# Substitutions in an antibody Fv against a DUF3006 domain-containing protein

The target was a DUF3006 domain-containing protein from a Clostridiales bacterium.

Target sequence: MIDRFLSYSLRWACPIKLVYLQDGQMKTGNITVVSLGEDSFEYTTARKKTPQTMQVADVLAASYARGDDGDTLKKERQAQEKETDEG

Starting Fv, numbered sequentially along each chain: VH: EVQLVESGGGLVQPGGSLRLSCAASGFTISSYPMHWVRQAPGKGLEWVASIILRSDSTSYADSVKGRFTISADTSKNTAYLQMNSLRAEDTAVYYCARSKEYEPTTRPGTYVPVIAYWGQGTLVTVSS VL: DIQMTQSPSSLSASVGDRVTITCRASQSISYYLAWYQQKPGKAPKLLIYSASNLQSGVPSRFSGSRSGTDFTLTISSLQPEDFATYYCQQFATRELTFGQGTKVEIK

All structures and outcomes here were computed, and none was checked by experiment.

## Step 1: VL Arg94 to Val

VL Arg94, in CDR-L3, hydrogen-bonded to the backbone of target Ser9, Leu10 and Val33 and lay against Leu10 and Ala13. Compared with the starting design, Val produced far looser predicted binding. The variant could not be placed reliably, probably because a short, nonpolar side chain cannot supply those hydrogen bonds.

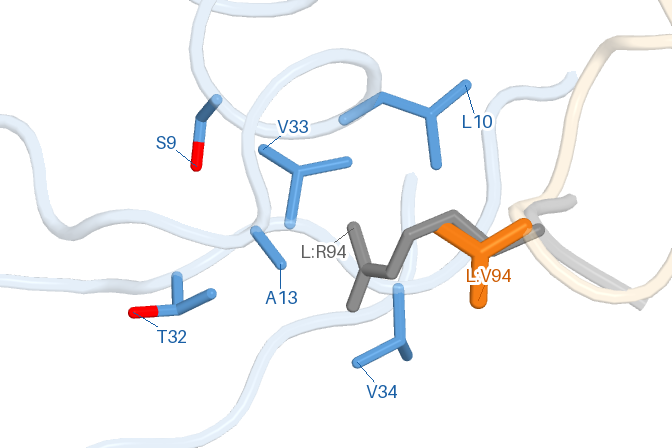
VL Arg94 (gray) to Val (orange), overlaid on the earlier pose, with target Ser9, Leu10, Ala13 and Val33 in blue. Dashes in these pictures mark polar contacts in a single prediction; the text goes by what most predictions agree on, which may be fewer bonds.

## Step 2: VH Val112 to Tyr

VH Val112, in CDR-H3, hydrogen-bonded through its backbone to target Arg11. Following the change to Tyr, predicted binding was essentially unaltered, and Val stayed. Tyr rested on target Ser7 and Leu36 but lacked the backbone bond, perhaps an even trade.

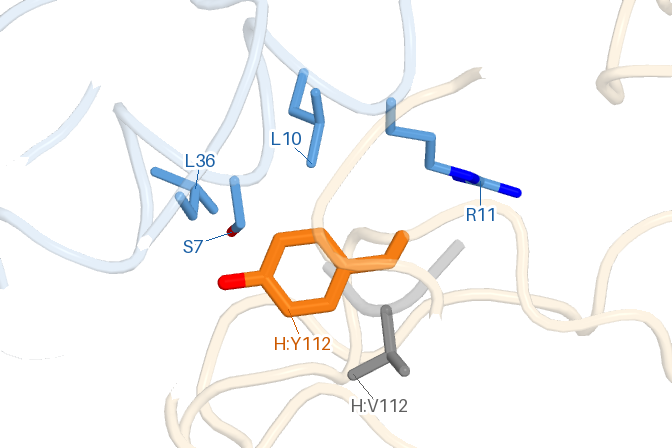
VH Val112 to Tyr, beside target Ser7, Leu10, Arg11 and Leu36.

## Step 3: VH Ser99 to Trp and VL Arg94 to Ser

VH Ser99, in CDR-H3, grazed target Arg11, while VL Arg94 held the target backbone. The double variant seemed, in the model, to bind far less strongly than the starting design. VH Trp99 covered target Arg11 and Trp12, but VL Ser94 hardly reached the target and the pose shifted. Losing the arginine was probably enough, given step 1.

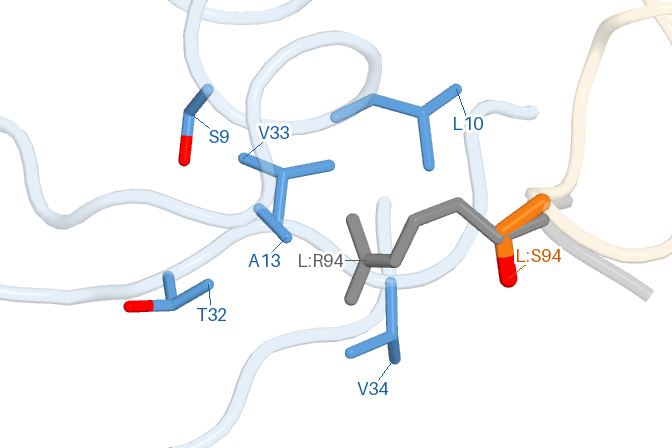
VL Arg94 to Ser, near target Leu10, Val33 and Val34.

## Step 4: VH Tyr32 to Phe

VH Tyr32, in CDR-H1, only brushed target Arg11 and Trp12. Phe produced tighter predicted binding, and this variant became the current lead. The ring settled against target Glu76, and VH Arg98 gained a hydrogen bond to target Gln80. Removing the hydroxyl may have eased the fit against that helix.

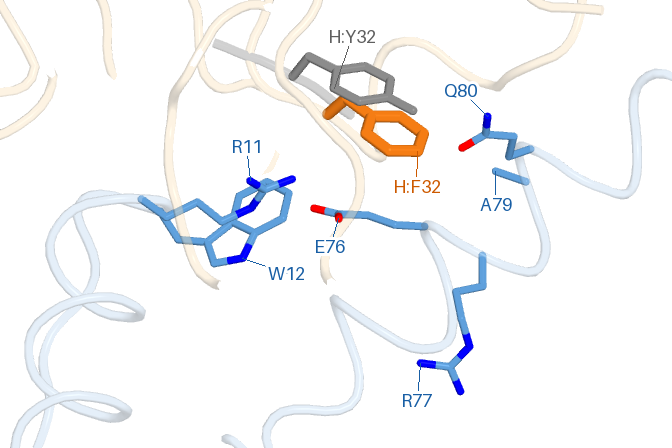
VH Tyr32 to Phe, with target Arg11, Trp12, Glu76 and Gln80.

## Step 5: VH Tyr111 to Trp and VL Arg94 to Gly

VH Tyr111, in CDR-H3, hydrogen-bonded to target Arg4 and touched Ser7, Tyr8 and Leu73; VL Arg94 still held target Leu10 and Val33. Following both substitutions, predicted binding was greatly reduced. No dependable pose emerged. The missing arginine could account for that, so Trp could not be judged separately.

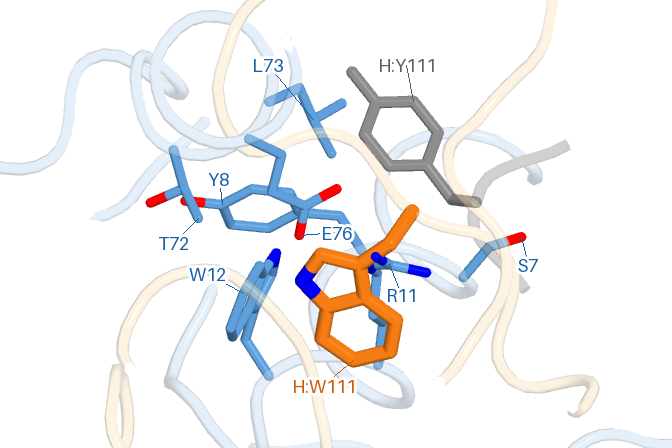
VH Tyr111 to Trp, overlaid on the earlier pose near target Ser7, Tyr8 and Leu73.

## Step 6: VH Arg54 to Lys

VH Arg54, in CDR-H2, formed a salt bridge with target Asp68, hydrogen-bonded to Tyr8 and Thr72, and leaned on Trp12. The Lys variant was predicted to bind about as strongly as the current lead and was not kept. Lys preserved these contacts except the one to Thr72, suggesting that a long, positive side chain was what mattered.

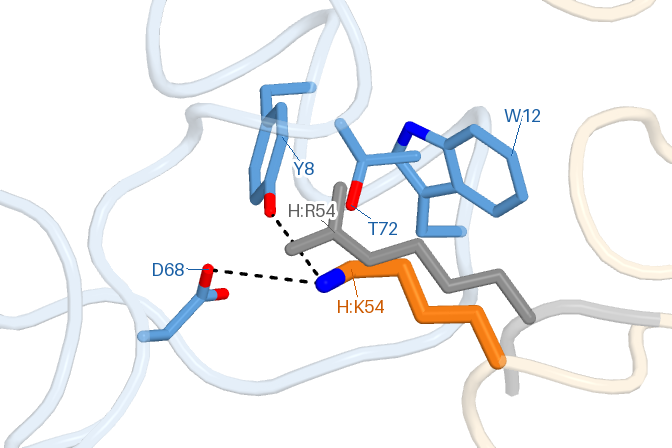
VH Arg54 to Lys, among target Tyr8, Trp12, Asp68 and Thr72.

## Step 7: VH Ile52 to Ala

VH Ile52, in CDR-H2, sat against target Trp12. Compared with the current lead, Ala produced much looser predicted binding. It still touched the indole, but hydrogen bonds from VH Arg98 to target Gln80 and VH Val112 to target Arg11 disappeared. The bulk of Ile probably buried the ring better and steadied the surrounding interface.

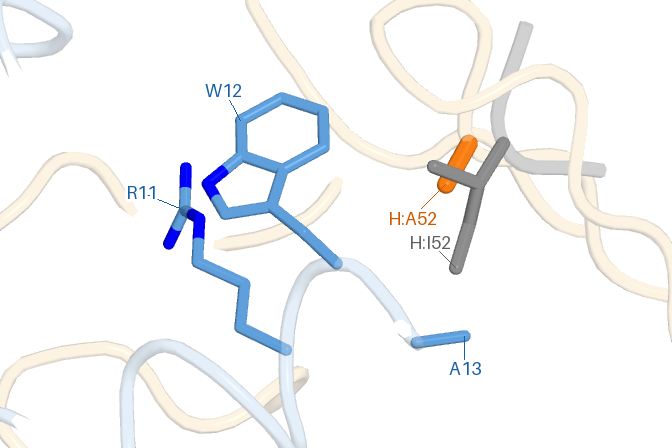
VH Ile52 to Ala, beside target Arg11, Trp12 and Ala13.

## Step 8: VL Phe91 to Asp

VL Phe91, in CDR-L3, made only glancing contact with target Leu10. Following the change to Asp, predicted binding was enhanced, and the substitution was carried forward. Asp made equally little contact, and VH Arg54 lost its bond to target Thr72, so the contacts did not explain the gain. A negative charge may have complemented target Arg11 from a distance.

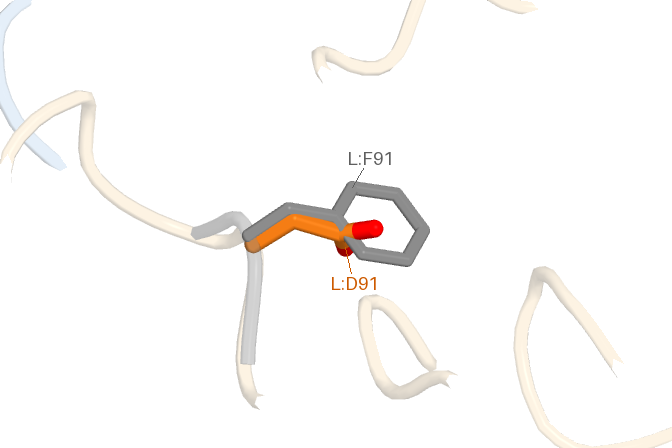
VL Phe91 to Asp, with no target residue close enough to draw.

## Step 9: VH Ser99 to Tyr

VH Ser99 still scarcely reached target Arg11. The Tyr variant seemed, by prediction, to bind less strongly than the current lead. Both Tyr and VH Pro113 pressed against target Arg11, while VH Pro33 lost that contact and VH Tyr111 left target Ser7 and Tyr8. The ring may have crowded its neighbours.

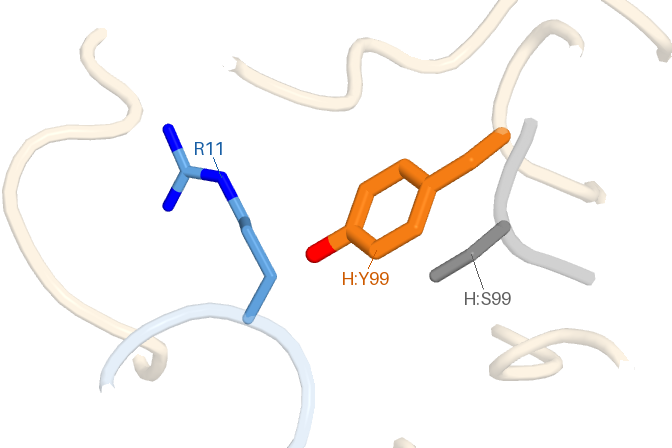
VH Ser99 to Tyr, next to target Arg11.

## Step 10: VL Arg94 to Met

VL Arg94 combined hydrogen bonds to the target backbone with packing against target Leu10 and Ala13. Met produced far looser predicted binding than the current lead, with no trustworthy pose. Length alone apparently could not replace the charged, hydrogen-bonding guanidinium group.

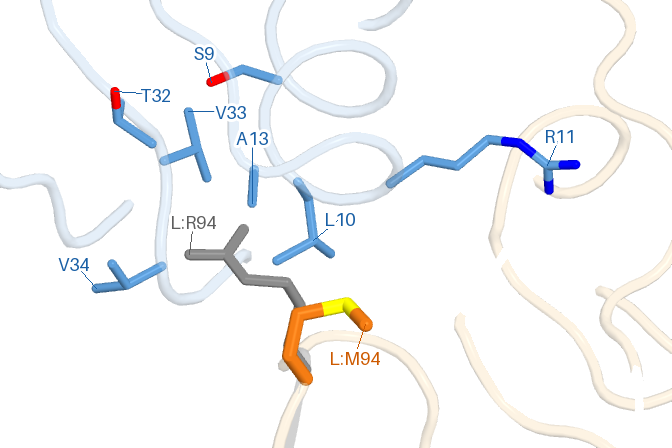
VL Arg94 to Met, overlaid on the earlier pose near target Leu10, Ala13 and Val33.

## Step 11: VH Arg54 to Lys and VH Pro113 to Gly

VH Arg54 engaged target Tyr8, Trp12 and Asp68, close to the like charge of Lys75; VH Pro113, in CDR-H3, skimmed target Arg11. Following both substitutions, predicted binding was sharply reduced, and the Fv could not be placed with confidence. Since Lys alone had been tolerated earlier, Gly may have made the loop too flexible in this setting.

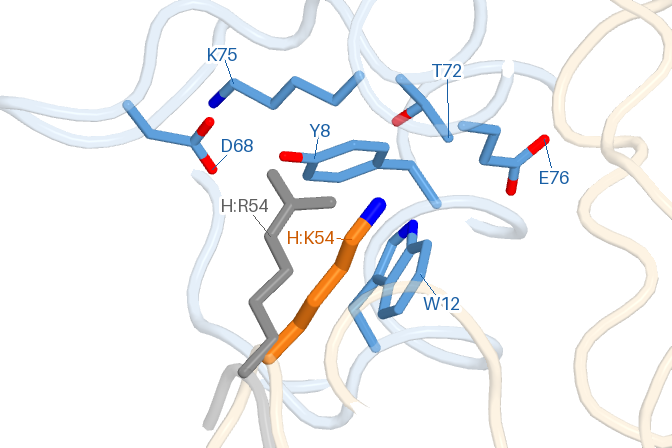
VH Arg54 to Lys, overlaid on the earlier pose with target Tyr8, Trp12, Asp68 and Lys75.

## Step 12: VH Ser99 to Tyr and VH Pro113 to Gly

Both original residues lay at the fringe of target Arg11. The double variant was predicted to bind more strongly than the current lead and replaced it. VH Tyr99 packed against target Arg11, and the VH Ser31 backbone gained a hydrogen bond to target Trp12. VH Arg54 also reached target Cys14, and VH Tyr102 met target Arg4.

Tyr alone had been unfavorable, as had Gly alongside VH Lys54, so the substitutions appeared to depend on each other. Perhaps Gly made room for the ring, while the ring braced the more flexible loop.

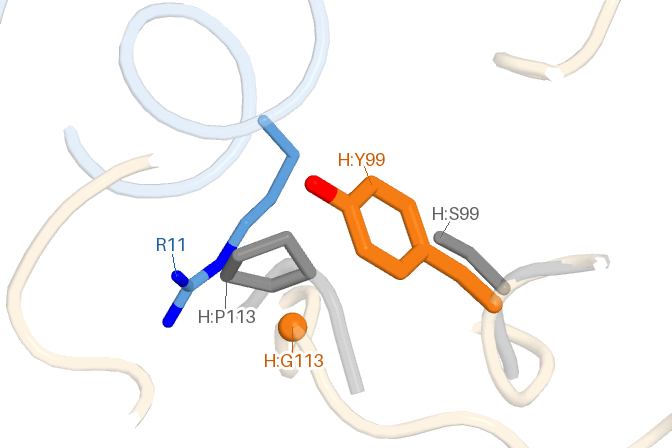
VH Ser99 to Tyr and VH Pro113 to Gly around target Arg11, with the old binder overlaid on the new pose.

## Step 13: VH Phe32 to Met

VH Phe32 by now rested on target Trp12. Compared with the current lead, Met produced looser predicted binding. It lay against target Arg77 in a shifted pose that gained salt bridges but put VH Arg54 near that same positive residue and lost the VH Ser31 bond. An aromatic ring probably held the Fv better against target Trp12.

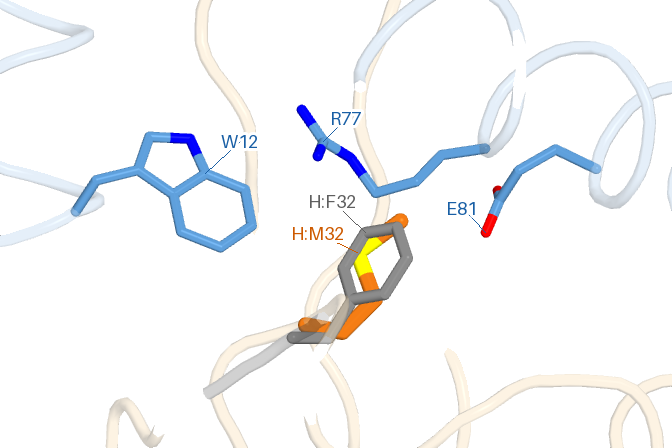
VH Phe32 to Met near target Trp12, Arg77 and Glu81, with the old binder overlaid on the new pose.

## Step 14: VH Pro104 to Phe

VH Pro104, in CDR-H3, had no consistent contact with the target. Following the change to Phe, predicted binding was about the same, and Pro stayed. The ring reached target Thr84, probably too peripheral a contact to matter.

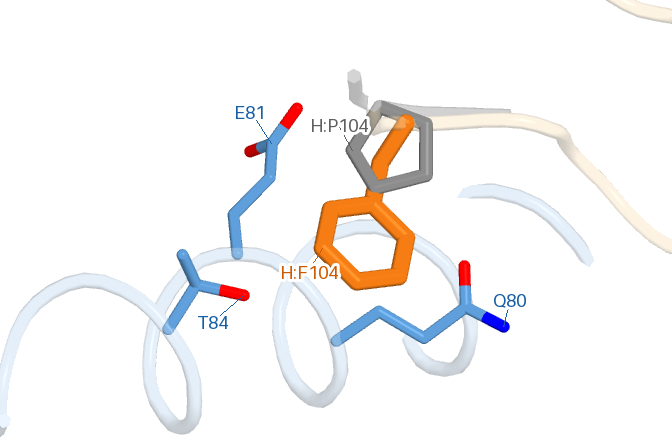
VH Pro104 to Phe, near target Gln80, Glu81 and Thr84.

## Step 15: VH Gly113 to Asp

VH Gly113 only brushed target Arg11. The Asp variant seemed, in the model, to bind less strongly than the current lead. Asp formed no salt bridge with that arginine, and the contacts gained by VH Ser31, Arg54 and Tyr102 in step 12 vanished. With VH Tyr99 present, the loop may have needed the small size or backbone freedom of Gly.

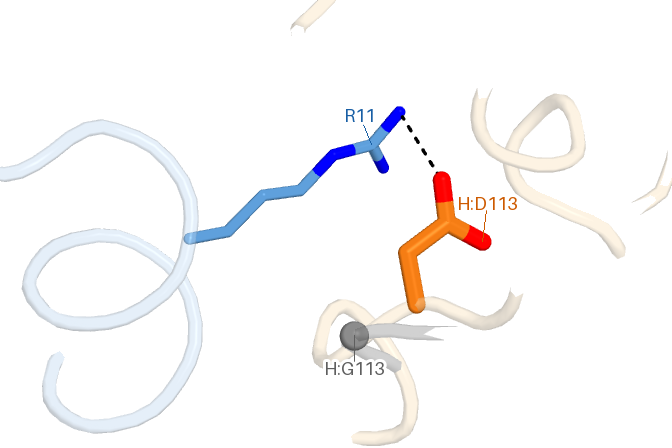
VH Gly113 to Asp, beside target Arg11.

## Step 16: VH Tyr99 to Arg and VL Asp91 to Gly

VH Tyr99 lay against target Arg11, which VL Asp91 now held through a salt bridge and a backbone hydrogen bond. Together, the substitutions produced far looser predicted binding than the current lead. The pose shifted: VH Arg99 paired with target Glu76 but sat near Arg11, while VL Gly91 merely grazed target Leu10. Charge repulsion and the lost Asp contacts may both have contributed.

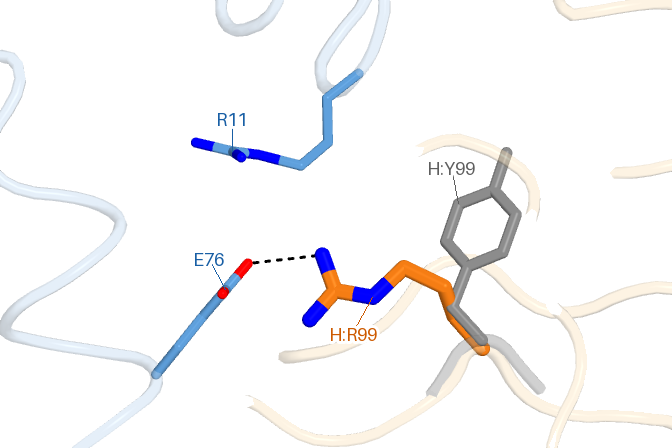
VH Tyr99 to Arg near target Arg11 and Glu76, with the old binder overlaid on the new pose.

## The final design and what the predictions favored

The best design came from step 12 and was predicted, with a confidently modelled interface, to bind far more strongly than the start. It carried VH Tyr32 to Phe, VH Ser99 to Tyr, VH Pro113 to Gly and VL Phe91 to Asp.

Final sequence: VH: EVQLVESGGGLVQPGGSLRLSCAASGFTISSFPMHWVRQAPGKGLEWVASIILRSDSTSYADSVKGRFTISADTSKNTAYLQMNSLRAEDTAVYYCARYKEYEPTTRPGTYVGVIAYWGQGTLVTVSS VL: DIQMTQSPSSLSASVGDRVTITCRASQSISYYLAWYQQKPGKAPKLLIYSASNLQSGVPSRFSGSRSGTDFTLTISSLQPEDFATYYCQQDATRELTFGQGTKVEIK

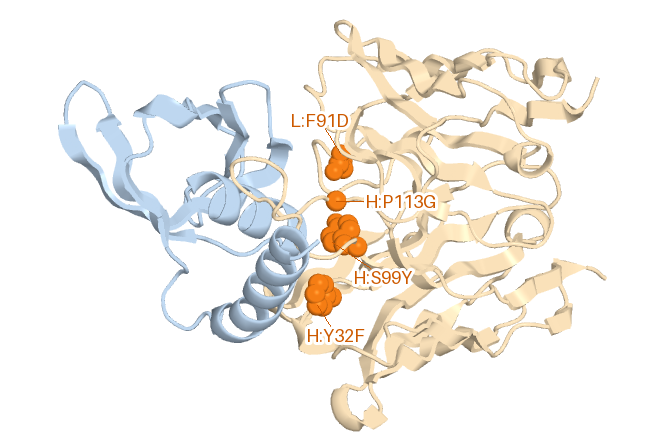
The final complex, with the target pale blue, the binder pale orange and the substituted side chains as orange spheres.

The predictions favored a binder that enclosed target Arg11 and Trp12. Around the tryptophan, that meant Phe at VH 32, a bulky hydrophobic residue at VH 52, and Arg or Lys at VH 54 reaching target Asp68. Around the arginine, it meant Asp at VL 91 and Tyr at VH 99 paired with Gly at VH 113, with VH Tyr111 lying along the same target helix. VL Arg94 appeared to anchor the light chain to the target backbone, and every variant lacking it fared far worse.

The models argued against replacing that anchor, trimming VH Ile52, giving up the ring at VH 32, or introducing VH Tyr99 or Gly113 without the other. They also disfavored a more positive environment around target Arg11, though that was seen only in a double substitution.